The target is a protein of the glyoxalase/bleomycin resistance protein/dioxygenase family.

Target sequence: MNSFAGSAIDHVGIGVSDISHAQVFYESVLRPLGITLVMSIANEPPCAKPRRLGFGSGGKPFFWVHEAPVPSQGAHIALIATSREAVDAFYAAGIAAGGQDNGAPGIRRNYHSGYYAAYVLAPHDVNLEACSGLMKPDTHLGENARHREVSDDQATSYLYP

Starting binder, 64 residues: SNDLFDDPPGGYLVFYFDENGEPRIKEFESQVAILRFLSENKNKVSKRVLVEDSYGKRFSIEII

Structure prediction before any mutation:
Amino acid sequence: MNSFAGSAIDHVGIGVSDISHAQVFYESVLRPLGITLVMSIANEPPCAKPRRLGFGSGGKPFFWVHEAPVPSQGAHIALIATSREAVDAFYAAGIAAGGQDNGAPGIRRNYHSGYYAAYVLAPHDVNLEACSGLMKPDTHLGENARHREVSDDQATSYLYP
Amino acid sequence: SNDLFDDPPGGYLVFYFDENGEPRIKEFESQVAILRFLSENKNKVSKRVLVEDSYGKRFSIEII
């Protein structure tokens, strides 16, 4: 169980204008994270083109992609990766599938020294992130977070917000 | 939206074949309940099921 088990999100839905293109993209980018298409829904009559795609793991769909006249624009979603290698593969798969680079795999020190993440822009500029190293911080993050107000250096000797 | 939580008051009929190939009809009040049933019983239901809501609108769900 992840030490950040306080999350309450059961599922999310993303609207897209071209579900066939989105299916190819999401099948590619999500697979390194162990997330695959587990259900699809097509409106009547059952036809070749599904309108809702349920991606997930263990048979549970939790990442839904659906056709929408007004696509979801610019959302940010971070998905858990089980390893740094999975983060790397997520990024490579996303780029290969036509996503745009939004942050190559690497350490994100602004979170903590073990946070490893990559970012790819998915259709409609959804900022899709894969991250690893969500263990409890073993550094004093409070000392770093407030340093943006360092114009008074006497006061900043003890503030790192 | 998938409309998983936008359910009509009359619910749904789900038509499927069981593990013996026999046709079955089951009622559900919500799409979430349908999806949970399919996820928990994937070896006991056909890979494709037909759903009809209380307004007569139909869609199919394919279990991958």
């Amino acid at each position: 169980m992840n030490s950040f088990a306080g999350s309450a999100i059961d599922h999310v839905g993303i609207g897209v204008s071209d579900i066939s293109h989105a299916q190819v993209f999401y099948e590619s980018v999500l697979r390194p994270l162990g997330i695959t298409l587990v259900m699809s829904i097509a409106n009547e009559p059952p036809c070749a083109k599904p309108r809702r795609l349920g991606f997930g793991s263990g048979g549970k769909p939790f990442f839904w992609v659906h056709e929408a006249p007004v696509p979801s624009q610019g959302a940010h979603i971070a998905l858990i990766a089980t390893s740094r290698e999975a983060v790397d593969a997520f990024y490579a798969a996303g780029i290969a599938a036509g996503g745009q680079d939004n942050g190559a795999p690497g350490i994100r020190r602004n979170y903590h020294s073990g946070y490893y993440a990559a970012y790819v822009l998915a259709p409609h500029d959804v900022n899709l992130e894969a991250c690893s190293g969500l263990m409890k911080p073993d550094t004093h993050l409070g000392e770093n977070a407030r340093h943006r107000e360092v114009s008074d250096d006497q006061a900043t000797s003890y503030l790192y917000p | 939206s998938n409309d998983l939580f936008d359910d009509p008051p009359g619910g749904y009929l789900v038509f499927y074949f069981d593990e013996n190939g026999e046709p079955r009809i089951k009622e559900f009040e919500s799409q979430v309940a349908i999806l949970r049933f399919l996820s928990e019983n994937k070896n006991k239901v056909s890979k494709r099921v037909l759903v009809e809501d209380s307004y007569g609108k139909r869609f199919s769900i394919e279990i991958i």

The site is mostly β-sheet. The binder's fourth strand and tail pair with the target backbone from Val38 to Glu44, while its first helix meets target Arg52, Gly59 and Trp64. Structures and outcomes are computed, not measured, with each mutation's effect inferred from how a model rates the interface. Every mutant is made from and compared with the working design, the best so far.

Q: Binder Ser1 has no steady target contact. What does p.Ser1Asn do?

A: Predicted affinity is about the same. Asparagine finds no steady partner either, and the starting binder remains the working design.

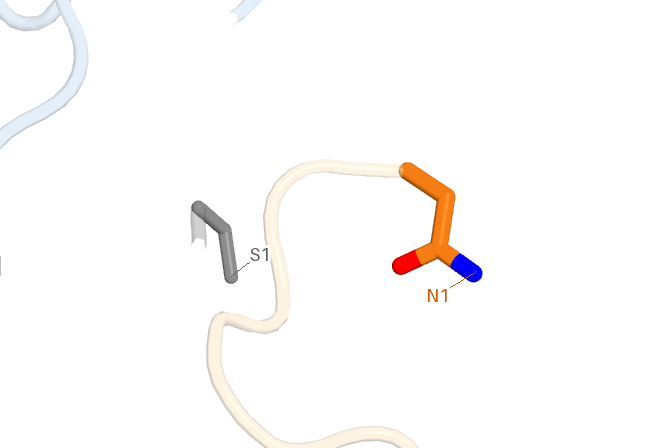
The p.Ser1Asn site, old side chain gray and new orange; target residues, blue in other close-ups, are too distant to appear. Throughout, dashed lines are the polar contacts of just the one model drawn; a bond that most other predictions lack is treated as absent in the text.

Q: Leu35, in the binder's first helix, rests against target Trp64. How does p.Leu35Lys fare?

A: The calculation disfavors it and cannot place the binder reliably. A charged amine is probably costly to bury beside the aromatic ring.

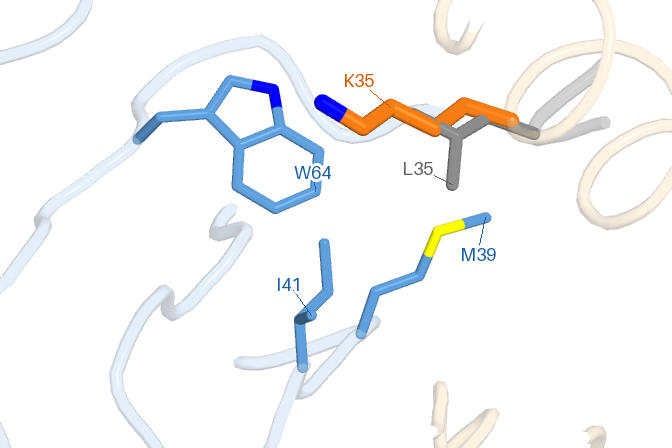
The p.Leu35Lys site with target Met39, Ile41 and Trp64.

Q: Binder Gln31 hydrogen-bonds to target Arg52, Phe59 lies against target Ile41, and Glu62 pairs backbones with target Ser40. What follows from p.Gln31Arg + p.Phe59Leu + p.Glu62Leu?

A: Predicted affinity decreases, and the binding mode becomes uncertain. Arginine facing arginine could repel, and leucine may cover Ile41 less well, but the effects cannot be separated.

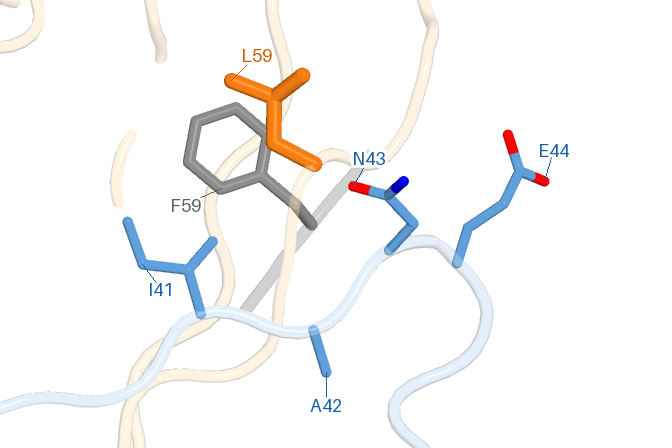
The p.Phe59Leu site, overlaid on the earlier pose, with target Ile41 through Glu44.

Q: Binder Ser1 is free of the target, while Ile61 contacts target Ile41. What about p.Ser1Asp + p.Ile61Thr?

A: This mutant is disfavored, with no dependable docking. Smaller, polar threonine in a hydrophobic contact is the likelier cause, though it is not tested alone.

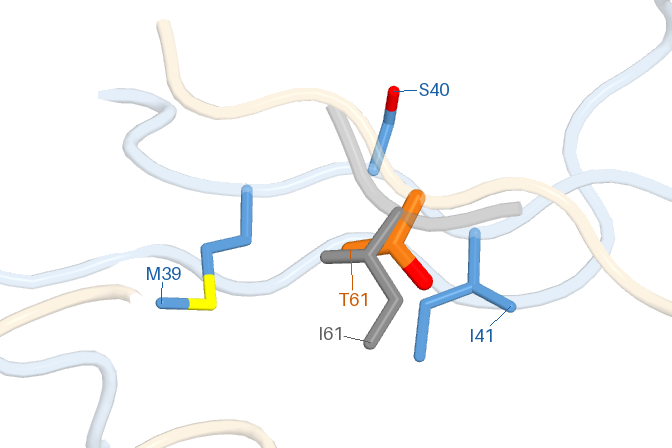
The p.Ile61Thr site with target Met39, Ser40 and Ile41.

Q: Binder loop residue Leu4 leans on target Trp64. Does p.Leu4Ile matter?

A: The calculation shows no clear preference, so leucine stays. Isoleucine leaves Trp64 and only grazes target His11, suggesting that this loop has some latitude.

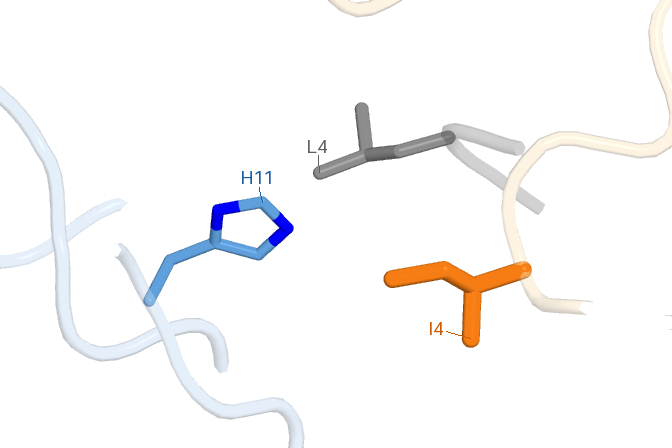
The p.Leu4Ile site with target His11.

Q: Binder Asn2 has no regular partner, and Ser39 hydrogen-bonds to the backbone of target Gly59. What does p.Asn2Ser + p.Ser39Thr bring?

A: Predicted affinity holds roughly level, and neither mutation is kept. Threonine trades the hydrogen bond for contact with target Lys60.

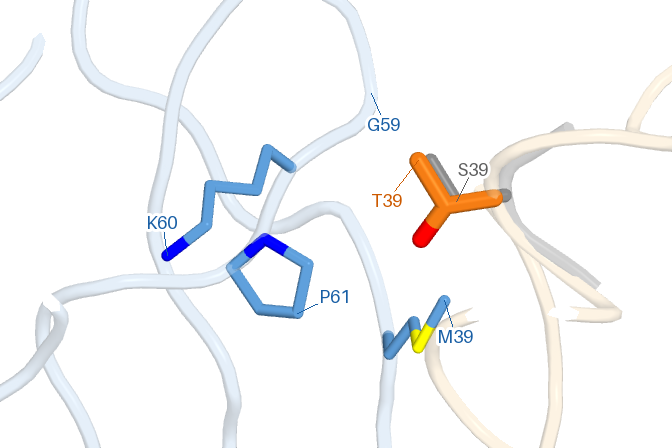
The p.Ser39Thr site with target Met39, Gly59, Lys60 and Pro61.

Q: Binder Asp3 and Ile63 only brush target Arg52 and Val38, respectively. How does p.Asp3Ser + p.Ile63Leu compare?

A: Predicted affinity increases, and this becomes the working design. Ser3 has no steady contact and Leu63 still only brushes Val38, so the contacts do not explain the gain.

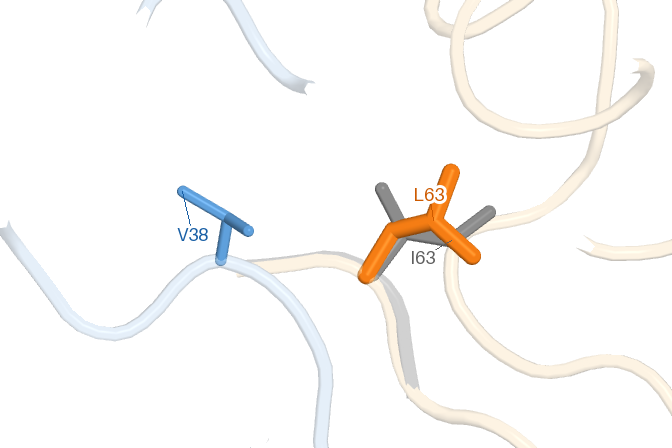
The p.Ile63Leu site with target Val38.

Q: Binder Ser39 still bonds to the backbone of target Gly59. What does p.Ser39Thr do alone?

A: Here it is disfavored. Threonine again exchanges that bond for contact with target Lys60, and binder Leu4 loses target His66. Since the earlier pair was neutral, the cost of the extra methyl group may depend on the surrounding sequence.

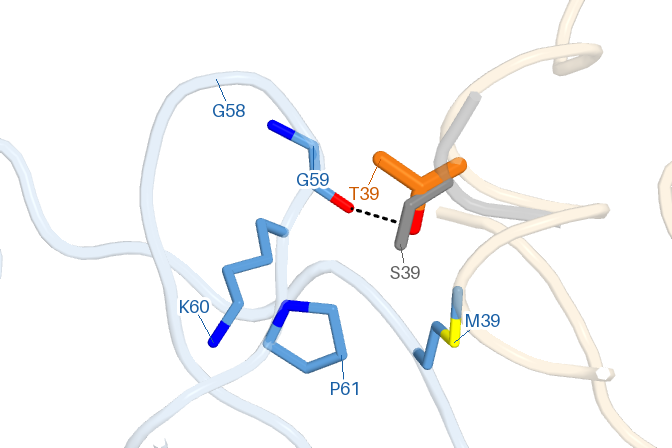
The p.Ser39Thr site with target Met39 and Gly58 through Pro61.

Q: Binder Ile61 now sits against target Met39 and Ile41, and Glu62 pairs with target Ser40. What results from p.Ile61Leu + p.Glu62Gln?

A: Predicted affinity decreases sharply, leaving no trustworthy pose. Leucine lacks the β-branching that suits isoleucine to a strand, which may disturb the pairing, although losing glutamate could also contribute.

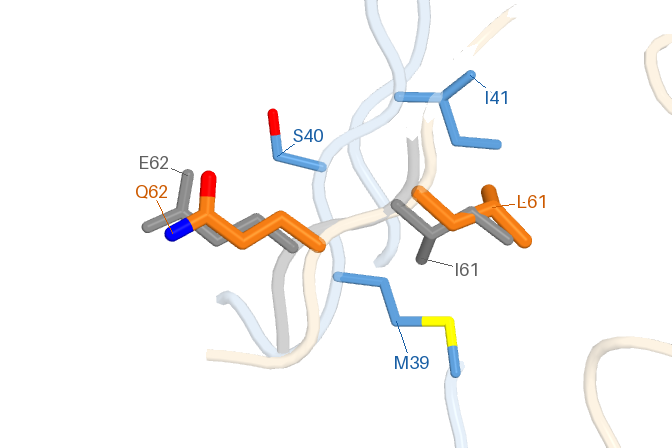
The p.Ile61Leu + p.Glu62Gln sites with target Met39, Ser40 and Ile41.

Q: Binder Phe5 contacts target His11 and Trp64, and Phe59 covers target Ile41. How does p.Phe5Asp + p.Phe59Asn do?

A: The pair is disfavored, and the binder's placement is unresolved. Replacing both rings with small polar groups plausibly removes hydrophobic packing, in unknown shares.

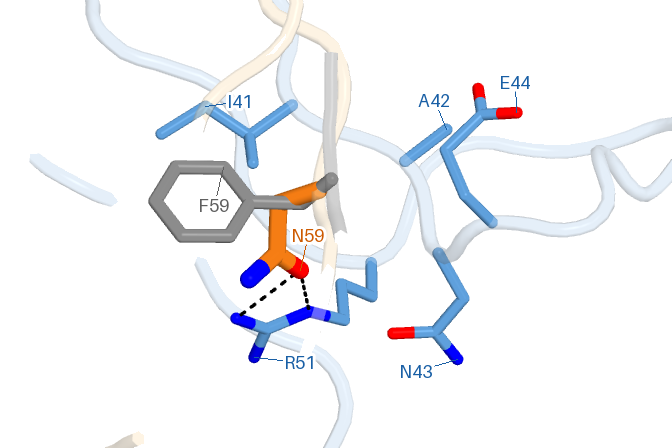
The p.Phe59Asn site with target Ile41 through Glu44 and Arg51.

Q: What if binder Phe59, against target Ile41, changes alone through p.Phe59His?

A: Predicted affinity decreases. Histidine hydrogen-bonds to target Asn43 instead of covering Ile41. Farther away, binder Leu4 loses contacts with target Arg52 and His66, and binder Phe5 loses target Trp64. The polar bond apparently does not repay these losses.

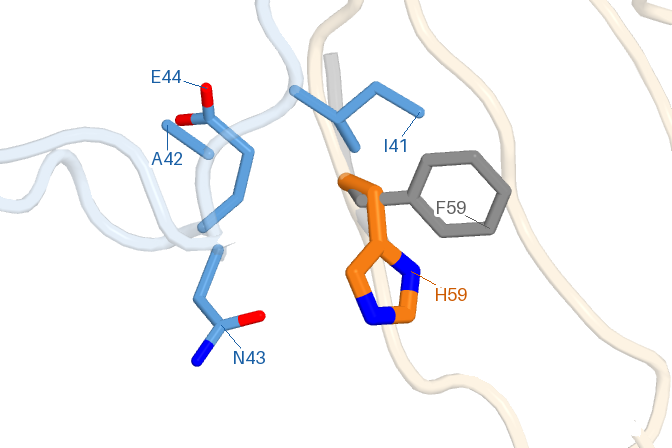
The p.Phe59His site with target Ile41 through Glu44.

Q: Binder Glu62 pairs with target Ser40, Leu63 grazes target Val38, and Ile64 spans target Leu37, Val38 and Met39, with a backbone bond to Val38. What does p.Glu62Lys + p.Leu63Ile + p.Ile64Ser do?

A: The calculation disfavors it. The local backbone bonds survive and Ile63 still grazes Val38, but Ser64 reaches only Val38, and binder Arg58 unpairs from target Glu44. Reduced hydrophobic cover may matter, as may the charge reversal.

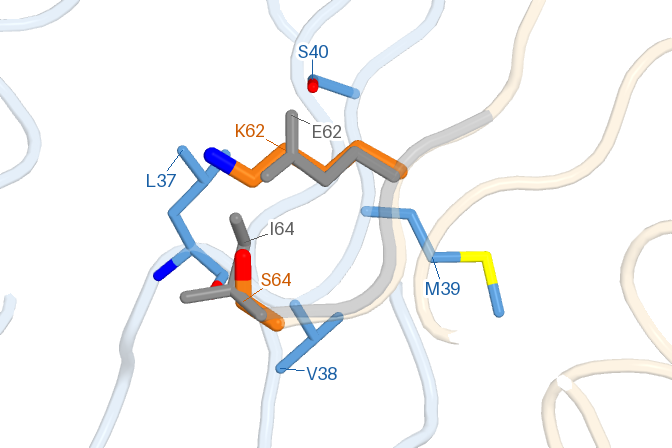
The p.Glu62Lys + p.Ile64Ser sites with target Leu37 through Ser40.

Q: Binder Arg58 pairs with target Glu44; Ser60 pairs with target Ala42 and also bonds to Glu44; Ile64 covers target Leu37 through Met39. What about p.Arg58His + p.Ser60Tyr + p.Ile64Trp?

A: Predicted affinity decreases. Trp64 adds a hydrogen bond to target Ser40, and Tyr60 keeps its pairing and reaches target Pro45. However, the hydrogen bonds to Glu44 disappear, and His58 merely skims target Asn43. The added bulk may not offset a frayed strand end.

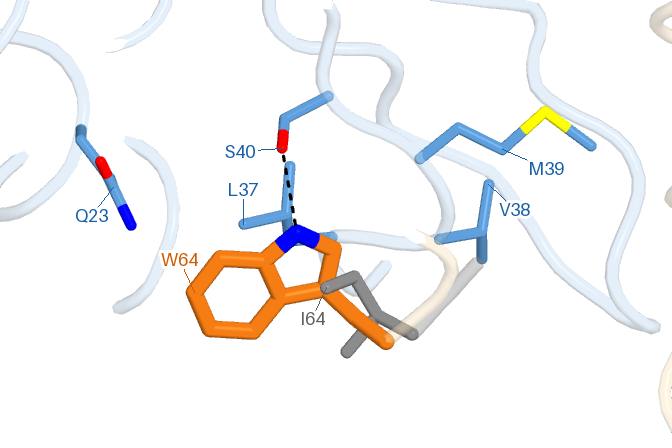
The p.Ile64Trp site with target Gln23 and Leu37 through Ser40.

Q: Binder Glu62 holds target Ser40 through its backbone, and Leu63 lightly meets target Val38. How does p.Glu62Leu + p.Leu63Trp fare?

A: It is strongly disfavored, and no convincing complex emerges. Lost charge or added bulk might upset the strand, but the old contacts do not explain so large a drop.

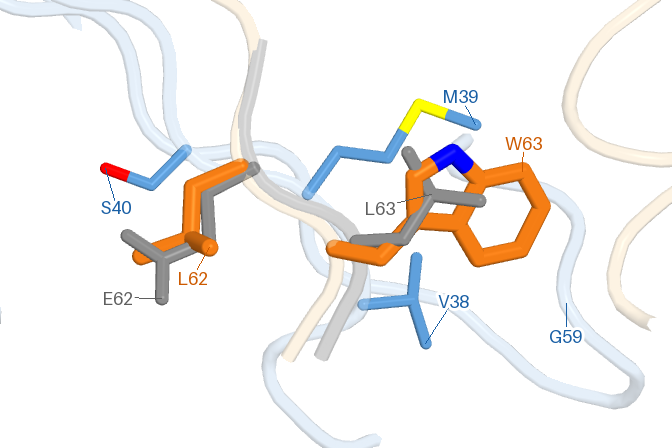
The p.Glu62Leu + p.Leu63Trp sites, overlaid on the earlier pose, with target Val38, Met39, Ser40 and Gly59.

Q: Binder Leu35 rests against target Trp64. What does p.Leu35Ile do?

A: Predicted affinity increases greatly, giving a new working design. Isoleucine keeps Trp64 and adds target Met39 and Pro61. Elsewhere, binder Asn2 gains target Val70 and binder Ser60 adds a bond to target Ala42, while binder Phe5 leaves target His11. Together with the lysine result, this suggests a hydrophobic patch sensitive to side-chain shape.

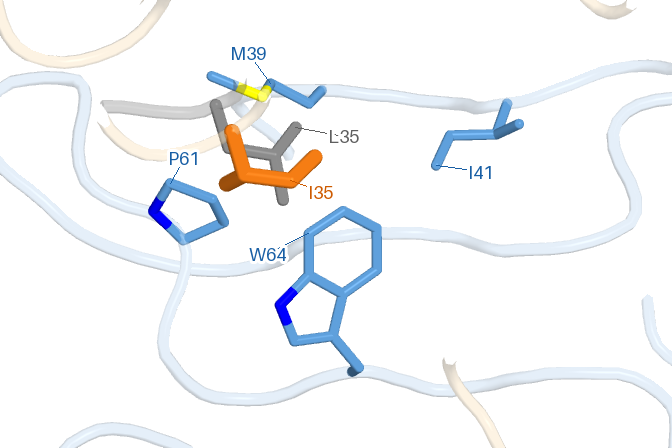
The p.Leu35Ile site with target Met39, Ile41, Pro61 and Trp64.

Q: Leu38, on the same binder helix, makes only glancing contact with target Met39. How does p.Leu38Phe compare?

A: A large decrease in predicted affinity follows. Phenylalanine finds no steady target contact. Binder Leu63 gains target Met39, but binder Asn2, Ser39 and Ser60 all lose interactions, so the larger ring may displace the helix and its neighbors.

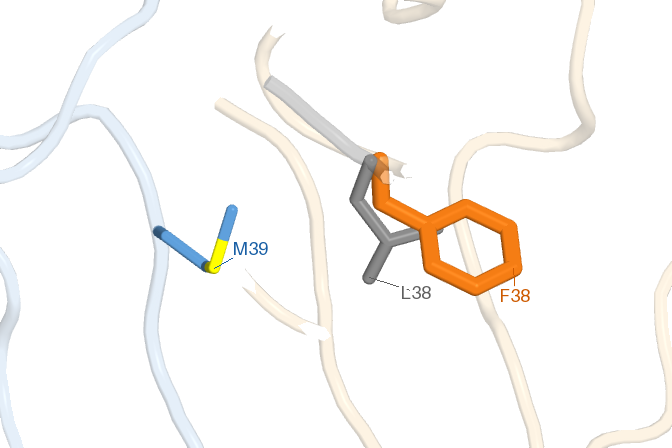
The p.Leu38Phe site with target Met39.

Q: In the binder's loops, Ser3 grazes target His66, Ser30 has no steady partner, and Lys42 just reaches target Gly59. What does p.Ser3Asp + p.Ser30Thr + p.Lys42Arg do?

A: The calculation favors it, and all three are kept. Arg42 lies against Gly59 and hydrogen-bonds to its backbone, while contacts at the other two positions are unchanged. Arginine's guanidinium group, a good hydrogen-bond donor, is a plausible cause, but no mutant isolates it.

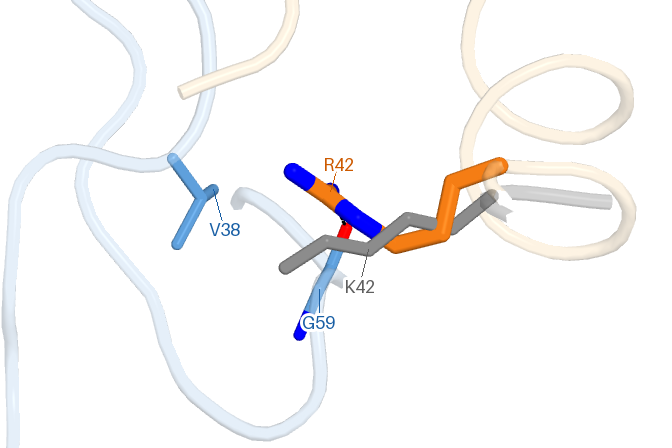
The p.Lys42Arg site with target Val38 and Gly59.

This working design is the best overall, with a confidently modelled interface and much higher predicted affinity than the start. It carries p.Ser30Thr + p.Leu35Ile + p.Lys42Arg + p.Ile63Leu, position 3 having returned to aspartate.

Final sequence: SNDLFDDPPGGYLVFYFDENGEPRIKEFETQVAIIRFLSENRNKVSKRVLVEDSYGKRFSIELI

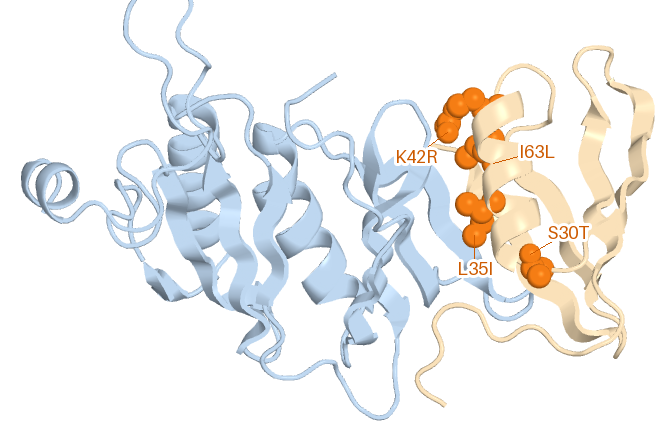
The final complex, target pale blue and binder pale orange, with side chains that differ from the start as orange spheres.

The predictions favor a binder that extends the target's sheet, pairing Ser60, Glu62 and Ile64 with the backbone of target Ala42, Ser40 and Val38. Hydrophobic binder side chains accompany that pairing: phenylalanine at 59 and isoleucine at 61 and 64, covering target Leu37, Val38, Met39 and Ile41. The clearest preference is isoleucine at binder position 35, against target Met39, Pro61 and Trp64, with binder Leu4 and Phe5 also covering Trp64.

Around this core, the favored design uses polar groups. Binder Gln31 bonds to target Arg52, Arg36 forms a salt bridge with target Asp10, and Ser39 and Arg42 bond to the backbone of target Gly59.

The calculation argues against lysine at binder position 35, phenylalanine at 38 and histidine at 59, and threonine at 39 brings no gain. Every mutant replacing binder Ile61, Glu62 or Ile64 is also disfavored, though those changes come only in combinations.